Nanobody mutations against an EVE domain protein

The target is an EVE domain protein from Marine Group I: MAAKTKNHYILVGDRKTWNISLREHVWGFSEKTKGFWTNCQIGDLVAFYVTSPMKKIIGFGIIDQKFENDDLLWTDEKLQKSAIWKYRINLKILHVQNNWRKGISPPKEIILNQGRKKFLLLCFIL

The starting nanobody, numbered sequentially along its chain, is: EVQLVESGGGLVQAGGSLRLFCAASGFSSRNYPVAWLRQAPGKRREWVALIFTFGIPFYADSVKDRFTISRDNAKNTVSLQMNSLKPEDTAIYFCARFDAAEFELWGQGTQVTVSS

Folding the sequences together gives this model.
Amino acid sequence: MAAKTKNHYILVGDRKTWNISLREHVWGFSEKTKGFWTNCQIGDLVAFYVTSPMKKIIGFGIIDQKFENDDLLWTDEKLQKSAIWKYRINLKILHVQNNWRKGISPPKEIILNQGRKKFLLLCFIL
Amino acid sequence: EVQLVESGGGLVQAGGSLRLFCAASGFSSRNYPVAWLRQAPGKRREWVALIFTFGIPFYADSVKDRFTISRDNAKNTVSLQMNSLKPEDTAIYFCARFDAAEFELWGQGTQVTVSS
């Protein structure tokens, strides 16, 4: 019986998004990215990527809970007065760089489309 | 049959270099995150470096810019290049496979001793 292939995710957000997500230990997916939320499993390893101008992977953690929540949490949700990222995960944070500029630049093959309106989960499935 | 085997440890003077190898058998290491961890006498085991399946590496602050983790898919190995070694790097070094929220497959470890 073939074992199911585990996915490993890179969670992509700007500096403001990560400040909130690391403080609250939570990440969110929208209706358009619900497929990633549905497919991810408790125990999956995730990397934390901060978009331009930082462009660094600053840490990693584990998904330790999945849940739905309509509370407004991130800056864009509060600005739009709408729950944009209702499908959520708790993060068990294993490591975060104290100085984010000392993080890791991702490989060139990973093309990240950046912006405050993006709720993009970049999944690099091998 | 599934196992990890470390090699390359030894005695080295401070400032020197050493390269560790982690050979995987019974599975393809490129399908899993793999880490190097270390345990000094009387201390808790701590992670040193981690490489994701897509090749992105992470390092503990204490070894950043001195250590490089890499993966050789053709040889089914993960290696750790250790430069500018310090006495505080003395430890047993383990490689481990990450799966299901834990490092669940471990090698037996290889001793690294850095003399002043």

Every structure and effect described here is computed rather than measured.

1. L50K, F54D and F58W, all in the binder's CDR2, worsen predicted binding. Neither the starting design nor this variant docks convincingly, so there are no contacts to compare. Trading two hydrophobic side chains for charges may remove useful surface. The starting design stays the parent.

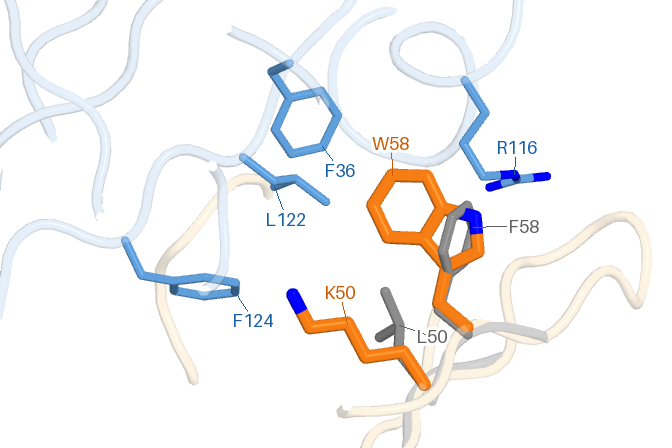
F58W and L50K near target Phe36, Arg116 and Phe124, with the old binder laid onto the new pose, old side chains gray, new ones orange and target residues blue. Throughout, dashed lines are the polar contacts of just the one model drawn; the description keeps to bonds found in a majority of the models.

2. R30K in CDR1, with I56T and F58Y in CDR2, is predicted to reduce binding. Both CDR2 mutations add a hydroxyl to a nonpolar position, but the placement is again too uncertain to explain the loss. The parent is unchanged.

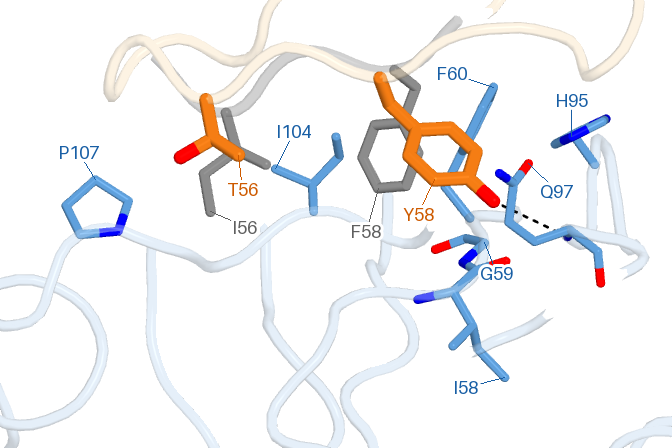
F58Y and I56T near target Phe60, His95, Ile104 and Pro107.

3. Predicted affinity for G55N in CDR2 is improved. The binder now settles into a credible pose, although Asn55 makes no consistent target contact. Replacing a flexible glycine may help shape the loop, but the contacts don't explain the gain. This becomes the parent.

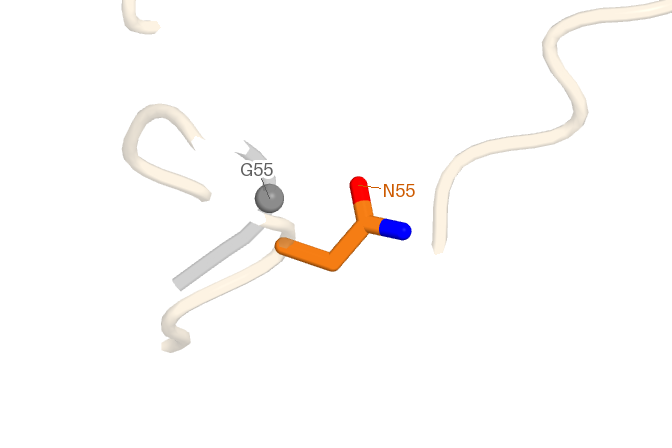
G55N, with no target residue close enough to draw.

4. The P33V, F52P and F98R variant, spanning all three CDRs, is predicted to perform far worse than the parent. In the parent, all three residues touch target Leu45; Pro33 also meets target His8, Phe52 meets Ala47 and Leu126, and Phe98 meets Ile62. The variant has no reliable placement, plausibly because this shared hydrophobic cover is disrupted.

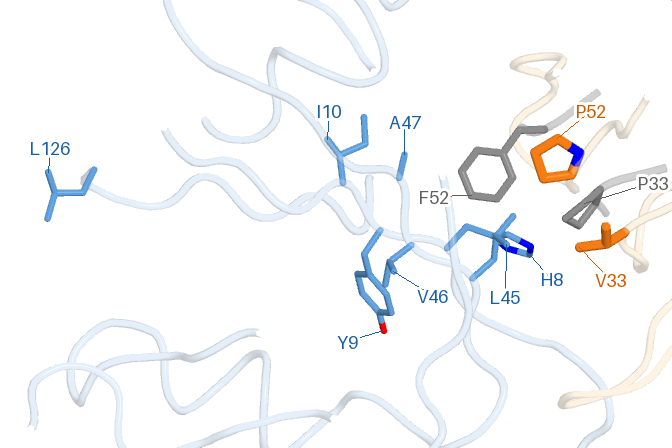
F52P and P33V near target His8, Leu45, Ala47 and Leu126.

5. The verdict on P57L, F58G and F98I is sharply reduced predicted binding. Binder Pro57 normally rests on target Ile104, Phe58 on Ile57, Gly59 and Phe60, and Phe98 on Leu45 and Ile62. Docking becomes uncertain. Deleting the Phe58 ring is a reasonable suspect, though the mutations aren't separated.

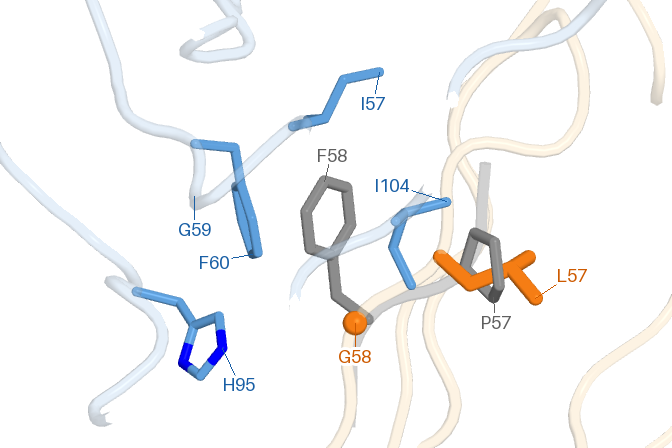
F58G and P57L, laid onto the parent's pose, near target Ile57, Phe60 and Ile104.

6. For the Y32F, F54P and I56H variant, modelled affinity declines steeply. The parent's Tyr32 hydrogen bonds to target Lys6, while Phe54 lies against target Glu109, Ile110 and Leu126, and Ile56 against Ile57 and Pro107. No dependable pose remains. The missing hydroxyl, a proline-constrained backbone and the more polar histidine could each contribute.

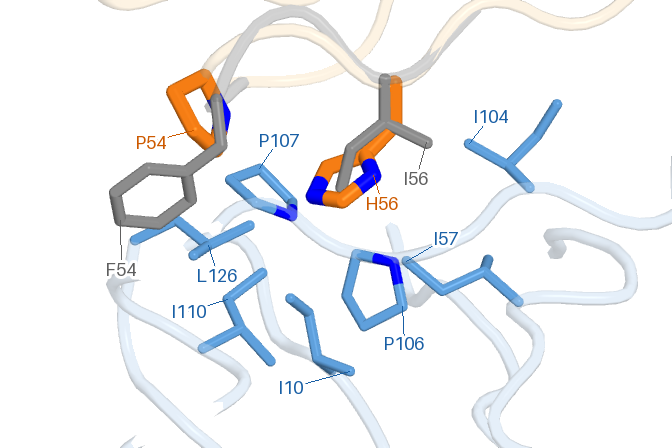
I56H and F54P, laid onto the parent's pose, near target Ile57, Pro107 and Ile110.

7. With F52W, F54Y and A101W, predicted binding worsens. All three enlarge interface residues, including CDR3 Ala101, which touches target Gly43 and Ile62 and shares a backbone hydrogen bond with Gly43. The variant cannot be placed reliably, so crowding is only an inference.

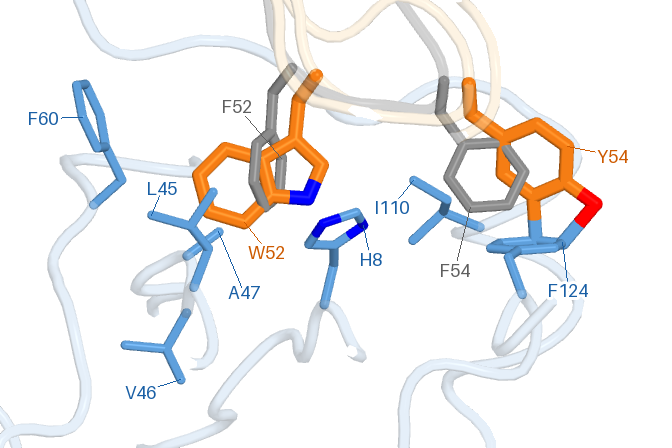
F52W and F54Y near target Leu45, Ala47, Ile110 and Phe124.

8. In this binder, T53R reduces predicted binding. The parent's Thr53, in CDR2, sits against target Leu126, and with arginine the pose becomes uncertain. A long, charged side chain probably suits this largely nonpolar spot poorly.

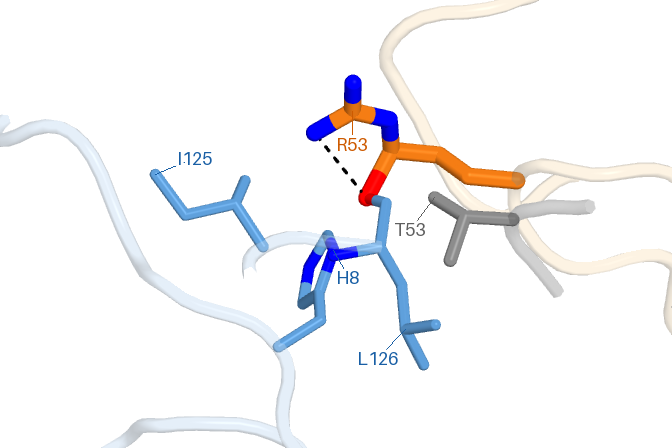
T53R near target His8, Ile125 and Leu126.

9. Predicted affinity for F58Y is severely compromised. Binder Phe58 lies on target Ile57, Gly59 and Phe60, and one added hydroxyl is enough to lose a convincing pose. The ring likely occupies a snug hydrophobic site, with no room or hydrogen-bond partner for that oxygen.

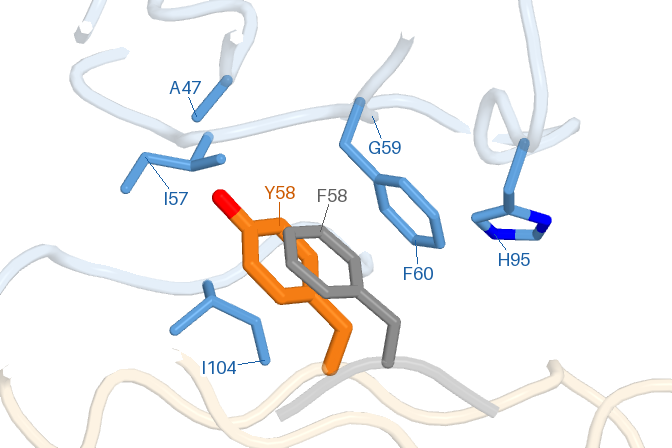
F58Y near target Ile57, Gly59, Phe60 and Ile104.

10. The F98V variant is predicted to perform worse than the parent. Phe98 in CDR3 spans target Leu45 and Ile62, whereas the valine variant has no clear placement. Valine is still hydrophobic, which suggests that reach and surface area matter too. The G55N design remains the parent.

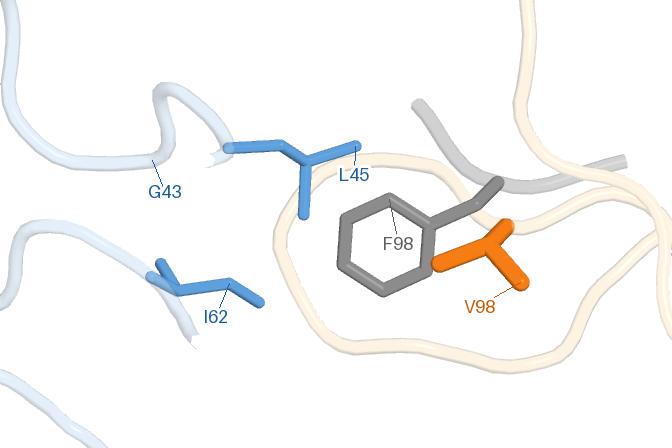
F98V near target Gly43, Leu45 and Ile62.

11. The verdict on Y32Q, F52M and T53Y is greatly improved predicted binding. Met52 keeps the contacts with target Leu45 and Ala47 and trades Leu126 for Phe60. Where Thr53 meets only target Leu126, Tyr53 lies against His8 and Tyr9 and hydrogen bonds to the backbone of Tyr9, Leu45 and Ala47. Binder Lys64 also gains a hydrogen bond to target Gln97, while Gln32 gives up target Lys6 and Pro33 loses His8. Flexible methionine may make room for tyrosine to anchor the loop, but neither mutation is isolated. All three carry forward.

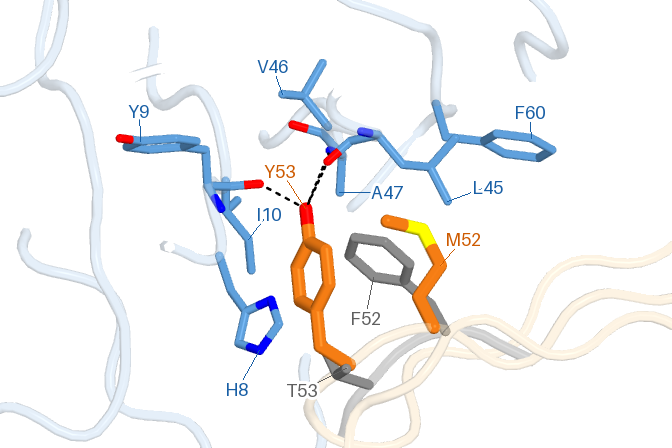
F52M and T53Y near target His8, Tyr9, Leu45, Ala47 and Phe60.

12. For the M52W variant, expected affinity drops sharply. Binder Met52 fits against target Leu45, Ala47 and Phe60, and tryptophan leaves the docking unresolved. Its rigid double ring is probably too bulky here.

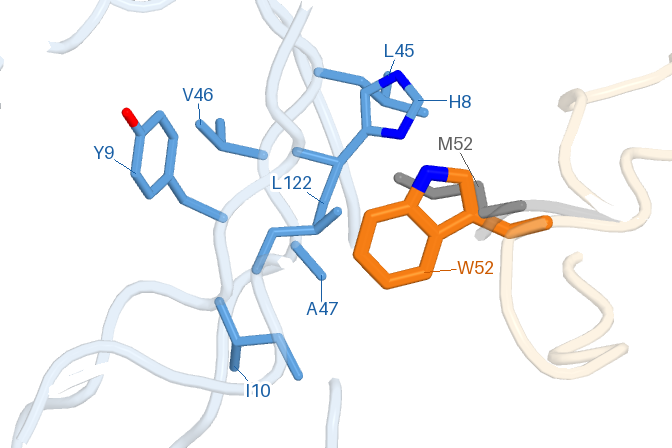
M52W near target His8, Ile10, Leu45 and Ala47.

13. With F54L, Y59G and A101G, predicted binding improves. The parent's Phe54 touches only target Ile110, whereas Leu54 reaches Pro107, Glu109, Phe124 and Leu126, suggesting that a branched side chain nests better. Binder position 59 only grazes target His95 either way, and Gly101 keeps the backbone bond to target Gly43 while losing Ile62. Binder Tyr53 gains target Ile10, and Ile56 loses Ile110. The credit belongs to the set, which becomes the parent.

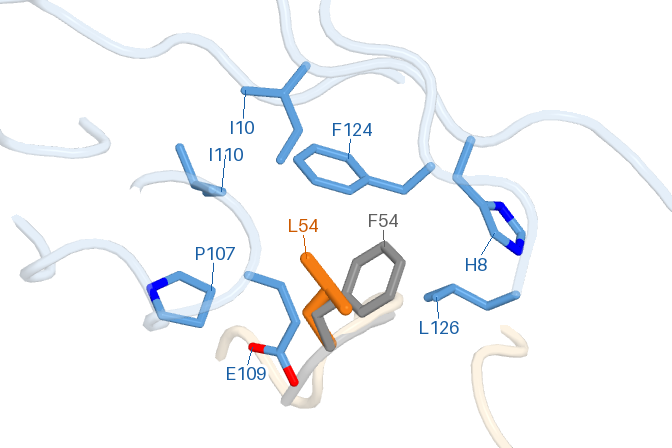
F54L near target Pro107, Glu109, Phe124 and Leu126.

14. In this new parent, M52W greatly reduces predicted binding. Trp52 keeps target Leu45 and Ala47, loses Phe60 and reaches His8 and Ile10, both partners of binder Tyr53. Tyr53 loses its hydrogen bonds to the backbone of target Tyr9 and Ala47, and Leu54 loses target Leu126. Although binder Pro33 regains His8, the larger ring appears to displace more valuable interactions.

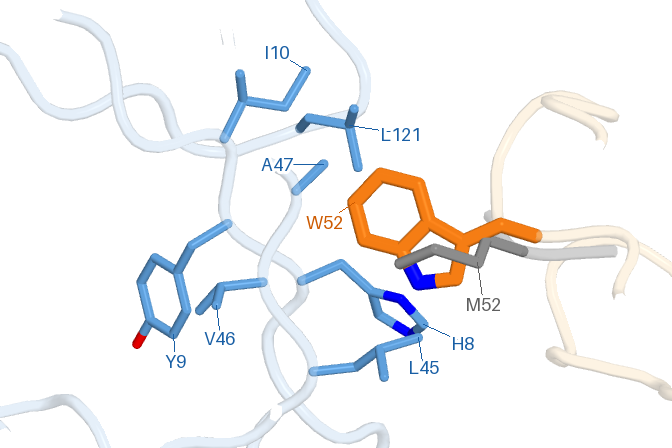
M52W near target His8, Tyr9, Ile10 and Ala47.

15. Computed affinity for M52W, Y53P and A100R is heavily compromised. Trp52 packs broadly, but Pro53 retains only target His8 and cannot make tyrosine's hydrogen bonds. Arg100 in CDR3, like the alanine it replaces, merely brushes the target. Binder Leu54 loses target Leu126, Phe58 loses Ile104, and Gly101 loses its bond to Gly43. New contacts elsewhere, including binder Lys64 with target Lys102, don't compensate.

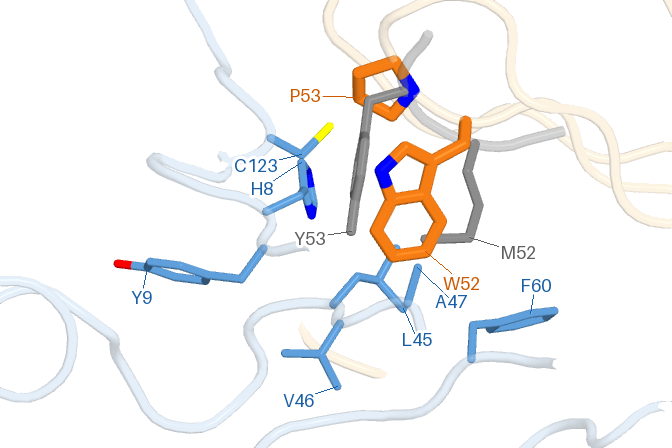
M52W and Y53P near target His8, Tyr9, Leu45 and Phe60.

16. The L54F, G59N and F98S variant is predicted to perform far worse than the parent. Phe54 again touches only target Ile110, and Asn59 still just skims target His95. Ser98 hardly reaches target Leu45 and loses Ile62. Poorer packing at both 54 and 98 is the likely cause, consistent with F98V.

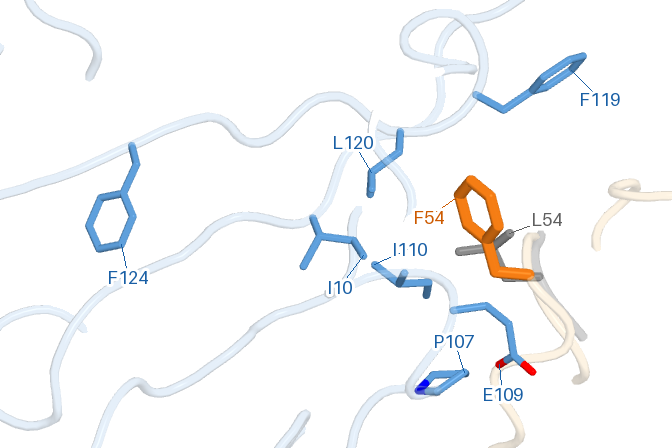
L54F near target Pro107, Glu109, Ile110 and Phe124.

17. The verdict on Y53S, I56K and F58T is much weaker predicted binding, with no trustworthy pose. Serine lacks the reach of Tyr53, threonine removes the Phe58 ring, and lysine puts a charge where Ile56 meets target Ile57, Ile104 and Pro107. Any of these could undermine the CDR2 interface, and none is kept.

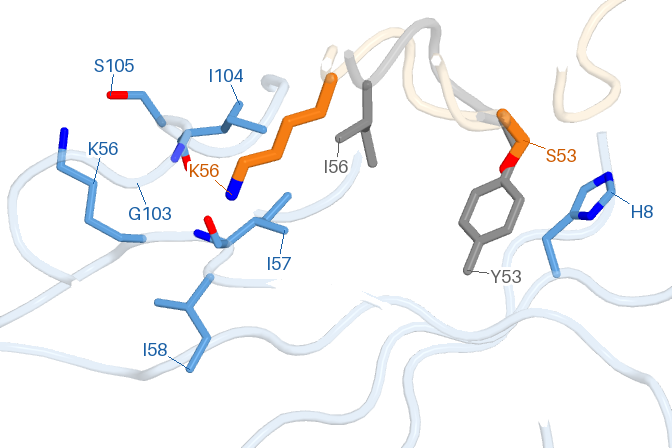
Y53S and I56K, laid onto the parent's pose, near target His8, Ile57 and Ile104.

The best design overall is variant 13, carrying Y32Q, F52M, T53Y, F54L, G55N, Y59G and A101G. It is predicted to bind far better than the start, with moderate confidence in its interface: EVQLVESGGGLVQAGGSLRLFCAASGFSSRNQPVAWLRQAPGKRREWVALIMYLNIPFGADSVKDRFTISRDNAKNTVSLQMNSLKPEDTAIYFCARFDAGEFELWGQGTQVTVSS

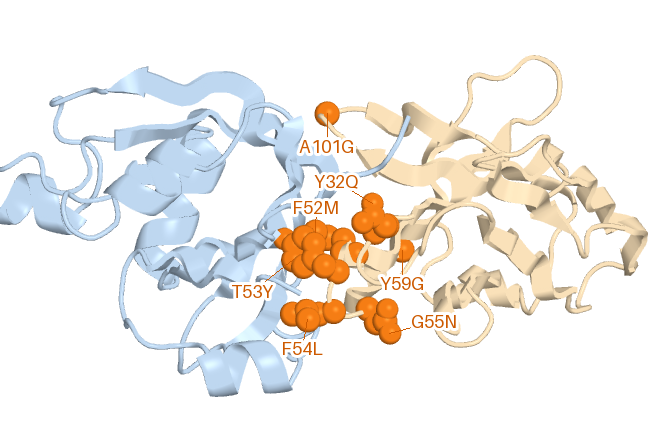
The final complex, with the target pale blue, the binder pale orange and side chains that differ from the start as orange spheres.

Against this target, the predictions favor a mostly hydrophobic interface centred on the binder's CDR2. They prefer a flexible methionine at 52 against target Leu45, Ala47 and Phe60, beside a tyrosine at 53 that both packs and hydrogen bonds to the target backbone. Branched aliphatic residues at 54 and 56 suit the surface around target Pro107. These preferences come largely from combined mutations.

Single mutations support phenylalanine at 58, against target Ile57, Gly59 and Phe60, and at 98, across Leu45 and Ile62, along with asparagine at 55 despite its lack of steady contact. Around this core, binder Trp47 and Leu50 cover target Phe60, Asp61 hydrogen bonds to target Asn98, Asp99 forms a salt bridge with target Lys6, and Gly101 pairs its backbone with target Gly43.

The predictions disfavor tryptophan at 52, arginine at 53, a hydroxyl on the ring at 58 and a small side chain at 98. Combinations that introduce prolines or charges into the hydrophobic core also fare poorly. Extra bulk can add local contacts while costing a neighbour its hydrogen bonds, so judge each mutation by the whole loop.